# Fitting a minibinder to an Imm53 immunity protein

The site on our target, an Imm53 family immunity protein from Paenibacillus, mixes oily side chains with charged groups and exposed backbone. A binder has to cover the hydrophobic surface without stripping water from polar groups it cannot pair with. Our candidate is a helical minibinder of 88 residues.

Target: MKIDTVDNPGWSVEIDLTDTYLEDVPFESIEEERNEEDWFYCVVRDGVFHFAGGVTNLEEILDSFKTWASSLERS

Starting binder: SSVSKEELEDAAESLTDIANDPDASEEEIEEAAENVEELADDMDPTNAFVKLTESLAEALIKAVKSGNKELVKALAKAIKDVIEDIPS

Predicted starting complex, target first:
Amino acid sequence: MKIDTVDNPGWSVEIDLTDTYLEDVPFESIEEERNEEDWFYCVVRDGVFHFAGGVTNLEEILDSFKTWASSLERS
Amino acid sequence: SSVSKEELEDAAESLTDIANDPDASEEEIEEAAENVEELADDMDPTNAFVKLTESLAEALIKAVKSGNKELVKALAKAIKDVIEDIPS
């Protein structure tokens, strides 16, 4: 196998959460693997939110981020 | 000082319209995404949705350069949706 998991088949995004209220908030990582071609992950490490997946995973990944970020919002 | 949520929303709507226009060039799509990225960069850096918007715009530019039109459209829609959660 000459391609590893560093490059995903769809897209990957890294969000620097430093200076935000989420910087130190724990996130329960999500790693969904259905097969080698259908997988995604969401993890937070060192104040950076990492997520990757395919086009079809975009909405569920963003919904997870929104739910996490909104559950800790204080007015 | 800085960019309003409405200005960012207007830029994201323009990006979505351009991304879905079959006659739009890659340069037009990239410029629209760069505008969203620059506007988000001038907004509140402590807001996670502002940072997410900026990162998605960067990913959209990369998708344009790779020729992934389906991903471009999906990212444009995601940007609009994310901006709605930015507080006024």

Every structure and outcome here comes from computation, with nothing measured at the bench. Replacements are always in the binder, and each mutant is built from and compared with the working design, the best one so far.

## 1. What do Leu52→Ile and Leu75→Val do?

Prediction: The mutant binds more weakly and is set aside. On helix 3, Leu52 rests against target Ile15, Phe51, Leu62 and Phe65, whereas isoleucine reaches only Ile15 and Phe65. On helix 4, Val75 still meets target Leu58. Binder Ser55 also loses its hydrogen bond to the backbone of target Glu14. Both new residues are β-branched and may suit helices poorly, but their effects cannot be separated.

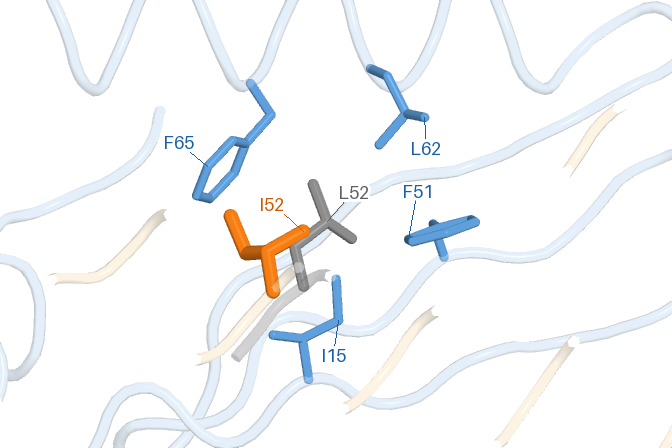
Leu52→Ile beside target Ile15, Phe51, Leu62 and Phe65, with the old side chain gray, the new one orange and target residues blue. Dashes in these pictures mark polar contacts in a single prediction; the description keeps to bonds found in a majority of the models.

## 2. How do Thr46→His and Ala48→Phe fare?

Prediction: The modelled interface deteriorates, so neither is kept. Loop residue Thr46 lies against target Asp19, which histidine only grazes. On helix 3, Phe48 keeps alanine's contact with target Leu22 but trades Phe65 for Ala69. Binder Phe49 loses target Phe65 too, suggesting that added bulk disturbs the neighboring packing.

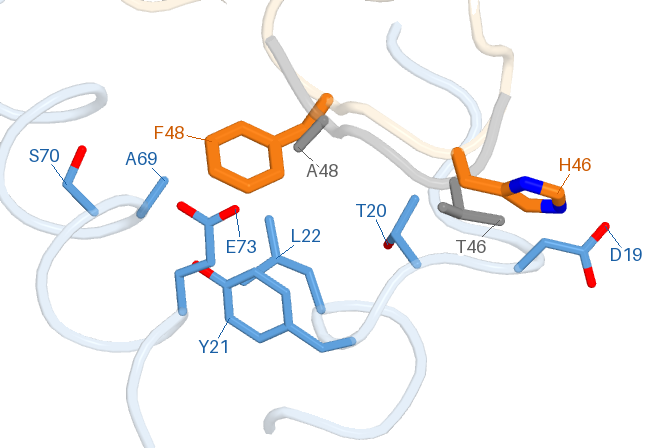
Ala48→Phe and Thr46→His near target Asp19, Thr20, Leu22 and Ala69.

## 3. What about Phe49→Leu, Lys51→Tyr, Glu70→Ala and Asp85→Gln?

Prediction: Binding is severely impaired, and the working design stands. Originally, Phe49 packs against target Phe65, Lys66 and Ala69, Lys51 hydrogen-bonds to the target backbone, Glu70 skims target Val55, and Asp85 pairs with target Lys66. The mutant cannot be placed reliably, so its contacts offer no explanation.

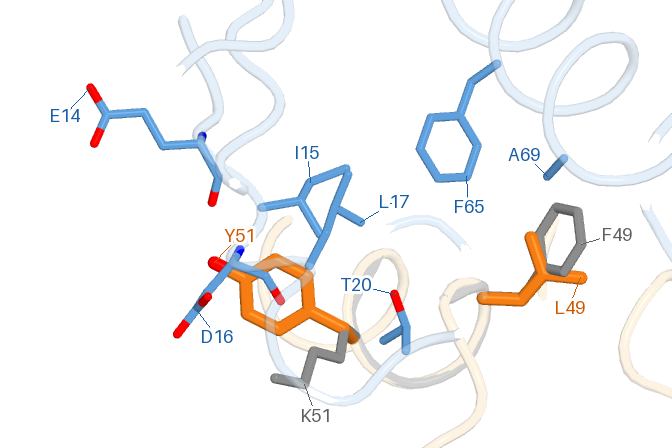
Lys51→Tyr and Phe49→Leu, laid onto the earlier design's pose, near target Asp16, Thr20, Phe65 and Ala69.

## 4. What follows from Ala48→Asp, Leu52→Phe, Glu70→Asp and Lys77→Arg?

Prediction: This set strongly destabilizes the complex and is dropped. Again, no trustworthy binding geometry emerges. Position 48 faced target Leu22 and Phe65, an unwelcoming place for a charge, and phenylalanine might crowd the space Leu52 filled. Both ideas are inferences, and changing Lys77, the salt-bridge partner of target Glu59, could also matter.

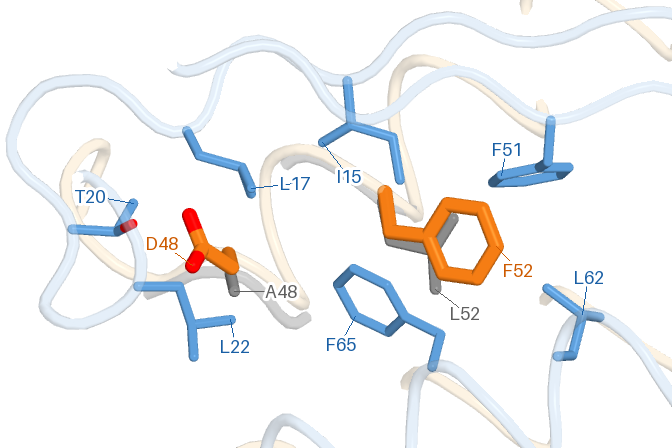
Leu52→Phe and Ala48→Asp, laid onto the earlier design's pose, near target Ile15, Leu22, Phe51 and Phe65.

## 5. What does Leu52→Ala do?

Prediction: The mutant binds more tightly and becomes the working design. Alanine keeps target Ile15 and Phe65 while giving up Phe51 and Leu62. Elsewhere, binder Lys51 shifts its packing from target Thr20 to Asp16, and Lys77 loses its salt bridge. A smaller side chain may let helix 3 settle more comfortably, which would fit the poor showing of the mutants carrying isoleucine or phenylalanine here.

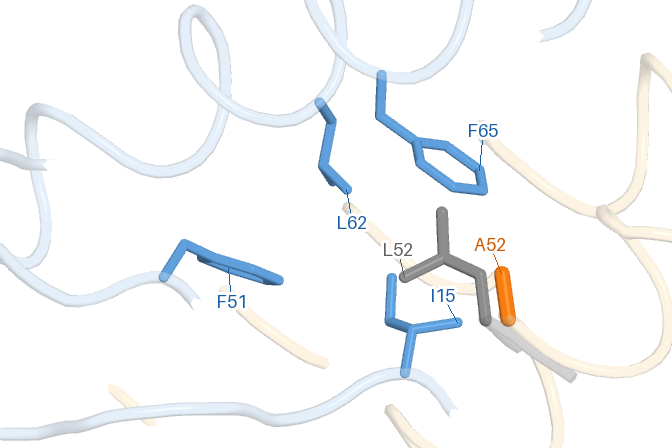
Leu52→Ala with target Ile15, Phe51, Leu62 and Phe65.

## 6. How do Pro45→Leu, Ala74→Val, Leu75→Arg and Asp85→Gln combine?

Prediction: They are highly deleterious, and none is kept. Arg75 only brushes target Trp11, Ser12, Val13 and Leu58, where leucine packed against Leu58. Gln85 still touches target Lys66 but cannot form a salt bridge. Val74 gains packing against target Val55 and Leu58, while loop position 45 stays peripheral. A charge in the hydrophobic patch around position 75 is one plausible cause.

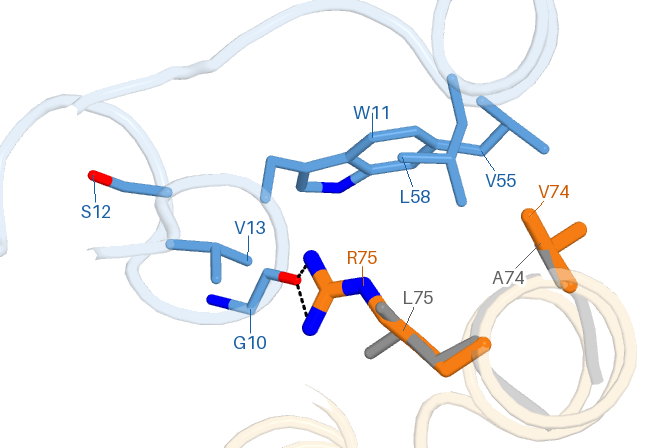
Leu75→Arg and Ala74→Val near target Trp11, Val13, Val55 and Leu58.

## 7. What happens with Asp81→Ser?

Prediction: The replacement is neutral and is not adopted. On helix 4, Asp81 forms a salt bridge with target Lys66 but sits near the like charge of target Asp63. Serine hydrogen-bonds to Lys66 instead, so the lost attraction and the relieved repulsion may roughly cancel.

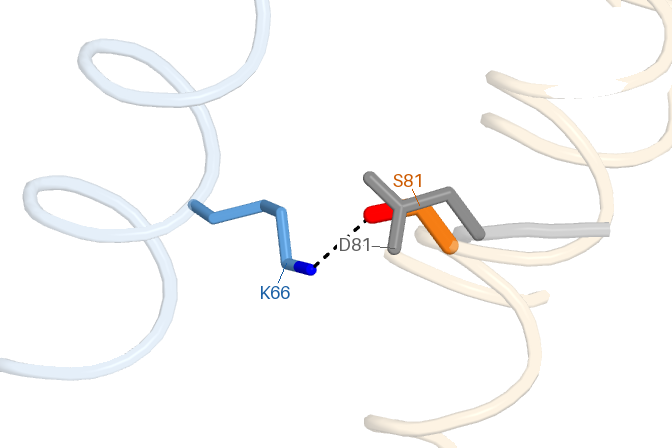
Asp81→Ser beside target Lys66.

## 8. What comes of Leu75→Phe and Asp85→Phe?

Prediction: The modelled interface improves, and both enter the working design. Phe75 retains target Leu58 and extends to Trp11 and Val13, a hydrophobic surface well suited to an aromatic ring. Phe85 lies against target Lys66, although that lysine's salt bridges to binder positions 81 and 85 disappear. Broader nonpolar packing probably outweighs their loss, but this mutant cannot divide the credit.

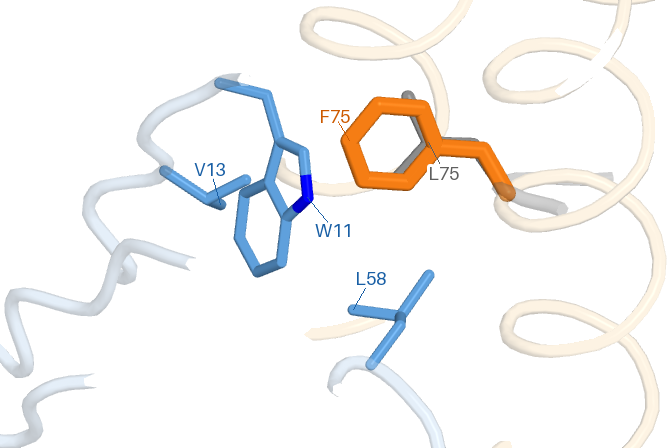
Leu75→Phe with target Trp11, Val13 and Leu58.

## 9. What is the effect of Lys51→Arg and Ala59→Leu?

Prediction: Binding is much weaker, so this helix 3 pair is rejected. Lys51 simply leans on target Asp16, whereas arginine forms a salt bridge with it, hydrogen-bonds to the backbone of Asp16 and Thr18, and meets Thr20. Leu59 presses against target Val13, which alanine hardly reached. These contacts look attractive and do not explain the result.

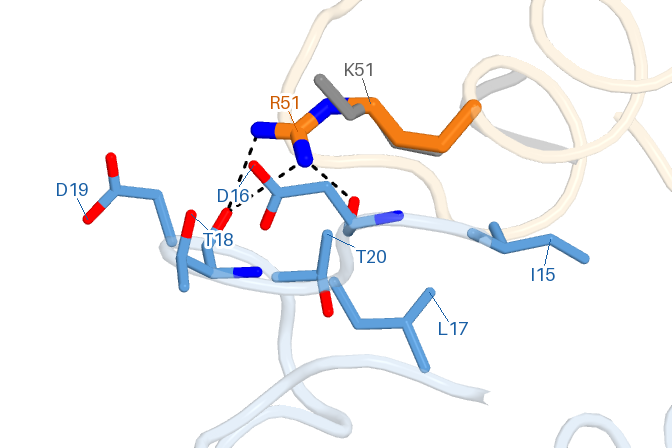
Lys51→Arg alongside the target stretch from Ile15 to Thr20.

## 10. How does Leu71→Ser fare?

Prediction: Binding is essentially unchanged, and leucine stays. Leu71, on helix 4, covers target Trp11 and Val55, while serine scarcely reaches either. That packing appears dispensable, perhaps because binder Phe75 also covers Trp11.

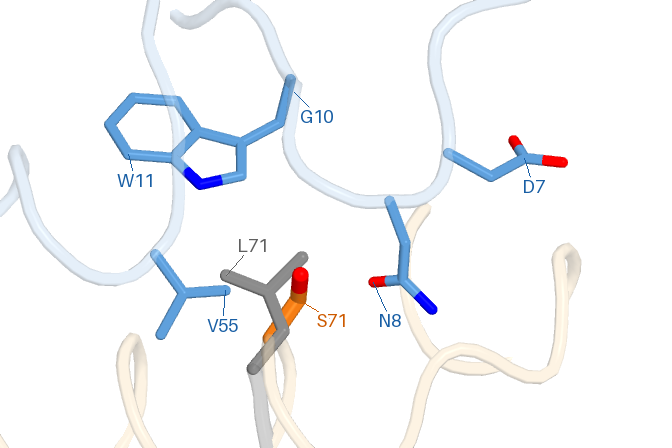
Leu71→Ser near target Trp11 and Val55.

## 11. What do Ala48→Pro, Asn68→Ala, Ala78→Gly and Asp81→Ser do?

Prediction: Together they stabilize the complex, and all are carried forward. Pro48 extends alanine's contact with target Leu22 to Thr20 and Tyr21, and it sits at the start of helix 3, where proline is generally tolerated. Ser81 hydrogen-bonds to target Lys66, which Asp81 was by now only grazing.

Loop residue 68 loses a faint contact with target Val55. Gly78 gives up target Leu58, while binder Leu56 gains target Leu62. No single replacement can claim the gain, and Asp81→Ser alone was neutral in an earlier working design.

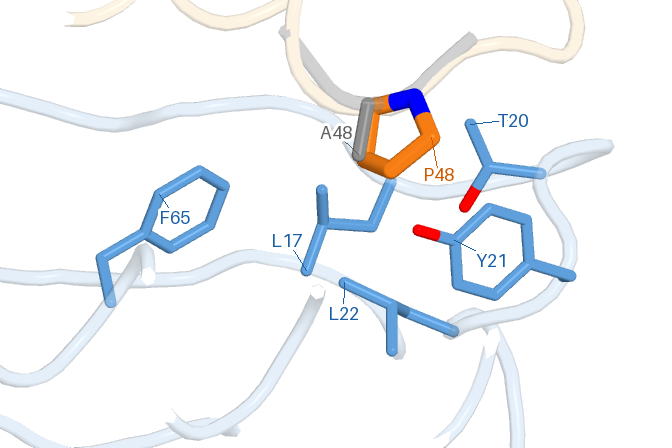
Ala48→Pro with target Thr20, Tyr21 and Leu22.

## 12. What about Glu38→Asp?

Prediction: The modelled interface is no better or worse, so Glu38 remains. This helix 2 position makes no lasting contact with the target in either form, and its charge is conserved.

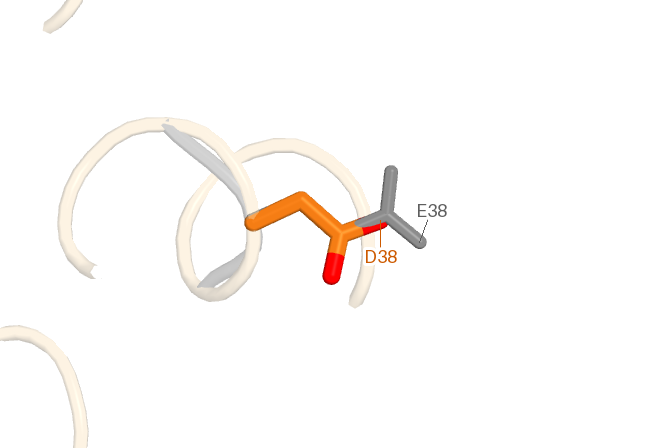
Glu38→Asp, with no target residue close enough to draw.

## 13. What follows from Leu56→Ala and Ala74→Ile?

Prediction: The pair greatly impairs binding and is discarded. Trimming Leu56 on helix 3 removes its packing against target Leu62. Ile74 engages target Val55 and Leu58, which alanine only skimmed. The lost leucine may be responsible, or bulk at 74 may hold helix 4 away, as valine might have in mutant 6.

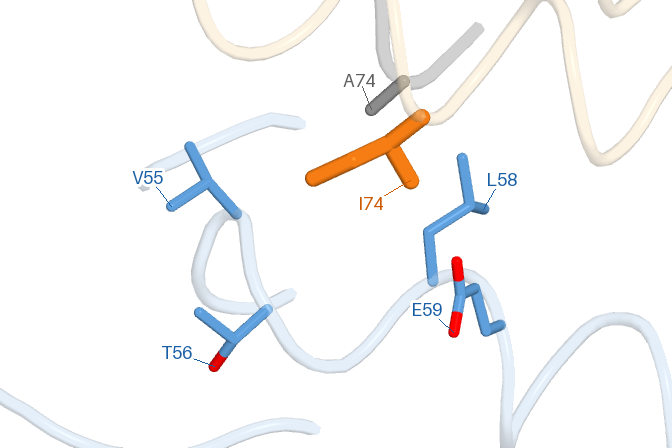
Ala74→Ile near target Val55, Thr56, Leu58 and Glu59.

## 14. What happens with Phe75→Asn?

Prediction: The replacement is deleterious, and phenylalanine stays. Asparagine loses the packing against target Trp11, Val13 and Leu58, leaving just a glancing contact with Leu58. This mutant isolates position 75 and suggests that it needs a large hydrophobic group, consistent with the earlier mutants carrying valine or arginine.

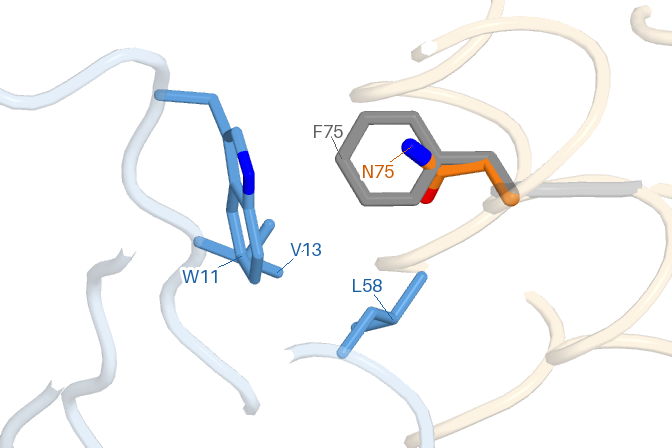
Phe75→Asn with target Trp11, Val13 and Leu58.

## 15. What does Ala11→Gly do?

Prediction: The effect is neutral, and the working design keeps alanine. Neither residue at this helix 1 position steadily touches the target. Glycine can loosen a helix, but no such cost is evident here.

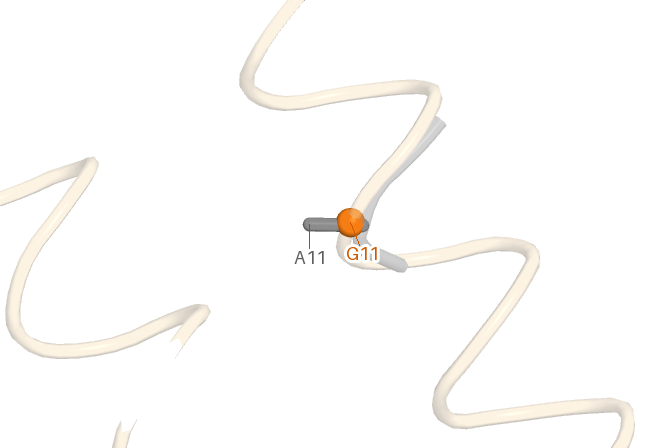
Ala11→Gly, with no target residue near enough to show.

## 16. How do Asn47→Ile, Phe49→Tyr, Leu56→Val and Ser81→Pro combine?

Prediction: The modelled interface deteriorates sharply, and none is kept. No new residue holds a stable contact. Gone are Phe49's packing around target Phe65, Leu56's against target Leu62, Ser81's hydrogen bond to target Lys66 and Asn47's light touch on target Thr20. Binder Lys51 and Ser55 also lose contacts with the target strand, suggesting that the whole binder shifts. Proline within helix 4 could contribute by breaking its backbone hydrogen bonding.

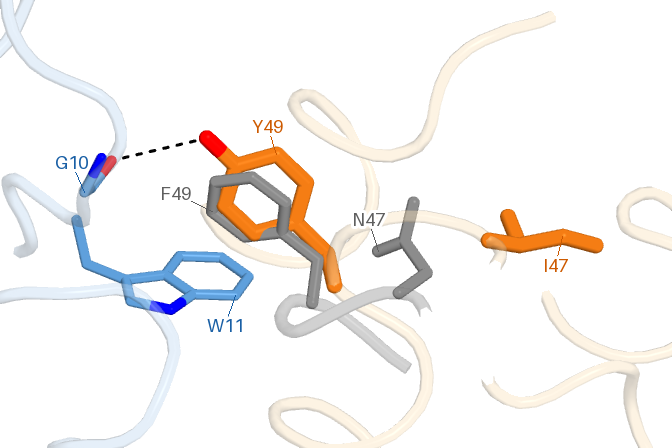
Phe49→Tyr and Asn47→Ile, with the earlier binder laid onto the mutant's pose and target Gly10 and Trp11 drawn.

## The resulting design and what the target favors

The best design is mutant 11, which combines Ala48→Pro, Leu52→Ala, Asn68→Ala, Leu75→Phe, Ala78→Gly, Asp81→Ser and Asp85→Phe. It is predicted to bind far more tightly than the start, with a confidently modelled interface.

Final binder: SSVSKEELEDAAESLTDIANDPDASEEEIEEAAENVEELADDMDPTNPFVKATESLAEALIKAVKSGAKELVKAFAKGIKSVIEFIPS

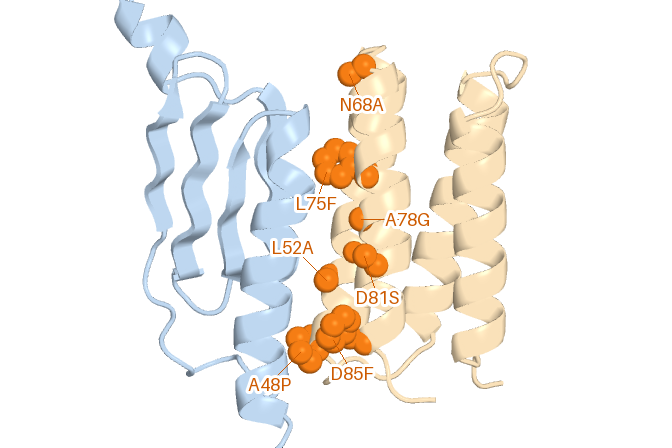
The final complex, with the target pale blue, the binder pale orange and side chains that differ from the start as orange spheres.

The predictions favor a largely hydrophobic face on helices 3 and 4. The clearest preferences are for a large nonpolar ring at binder position 75, over target Trp11, Val13 and Leu58, and a small alanine at 52, against target Ile15 and Phe65. Support is less direct for Pro48 on the target loop, Phe49 on target Phe65, Leu56 on target Leu62 and Phe85 along target Lys66, since these positions changed only in combinations.

Polar contacts complete the modelled interface: binder Ser55 with the backbone of target Glu14, Lys77 with target Glu59, and Ser81 with target Lys66. Binder positions 11, 38 and 71 tolerate the replacements tried.

The predictions disfavor a small or polar residue at 75. More tentatively, they argue against bulk at 52, 59 or 74, a charge or aromatic ring at 48, and proline within helix 4. At this site, a side chain's fit appears to matter more than how many neighbors it touches.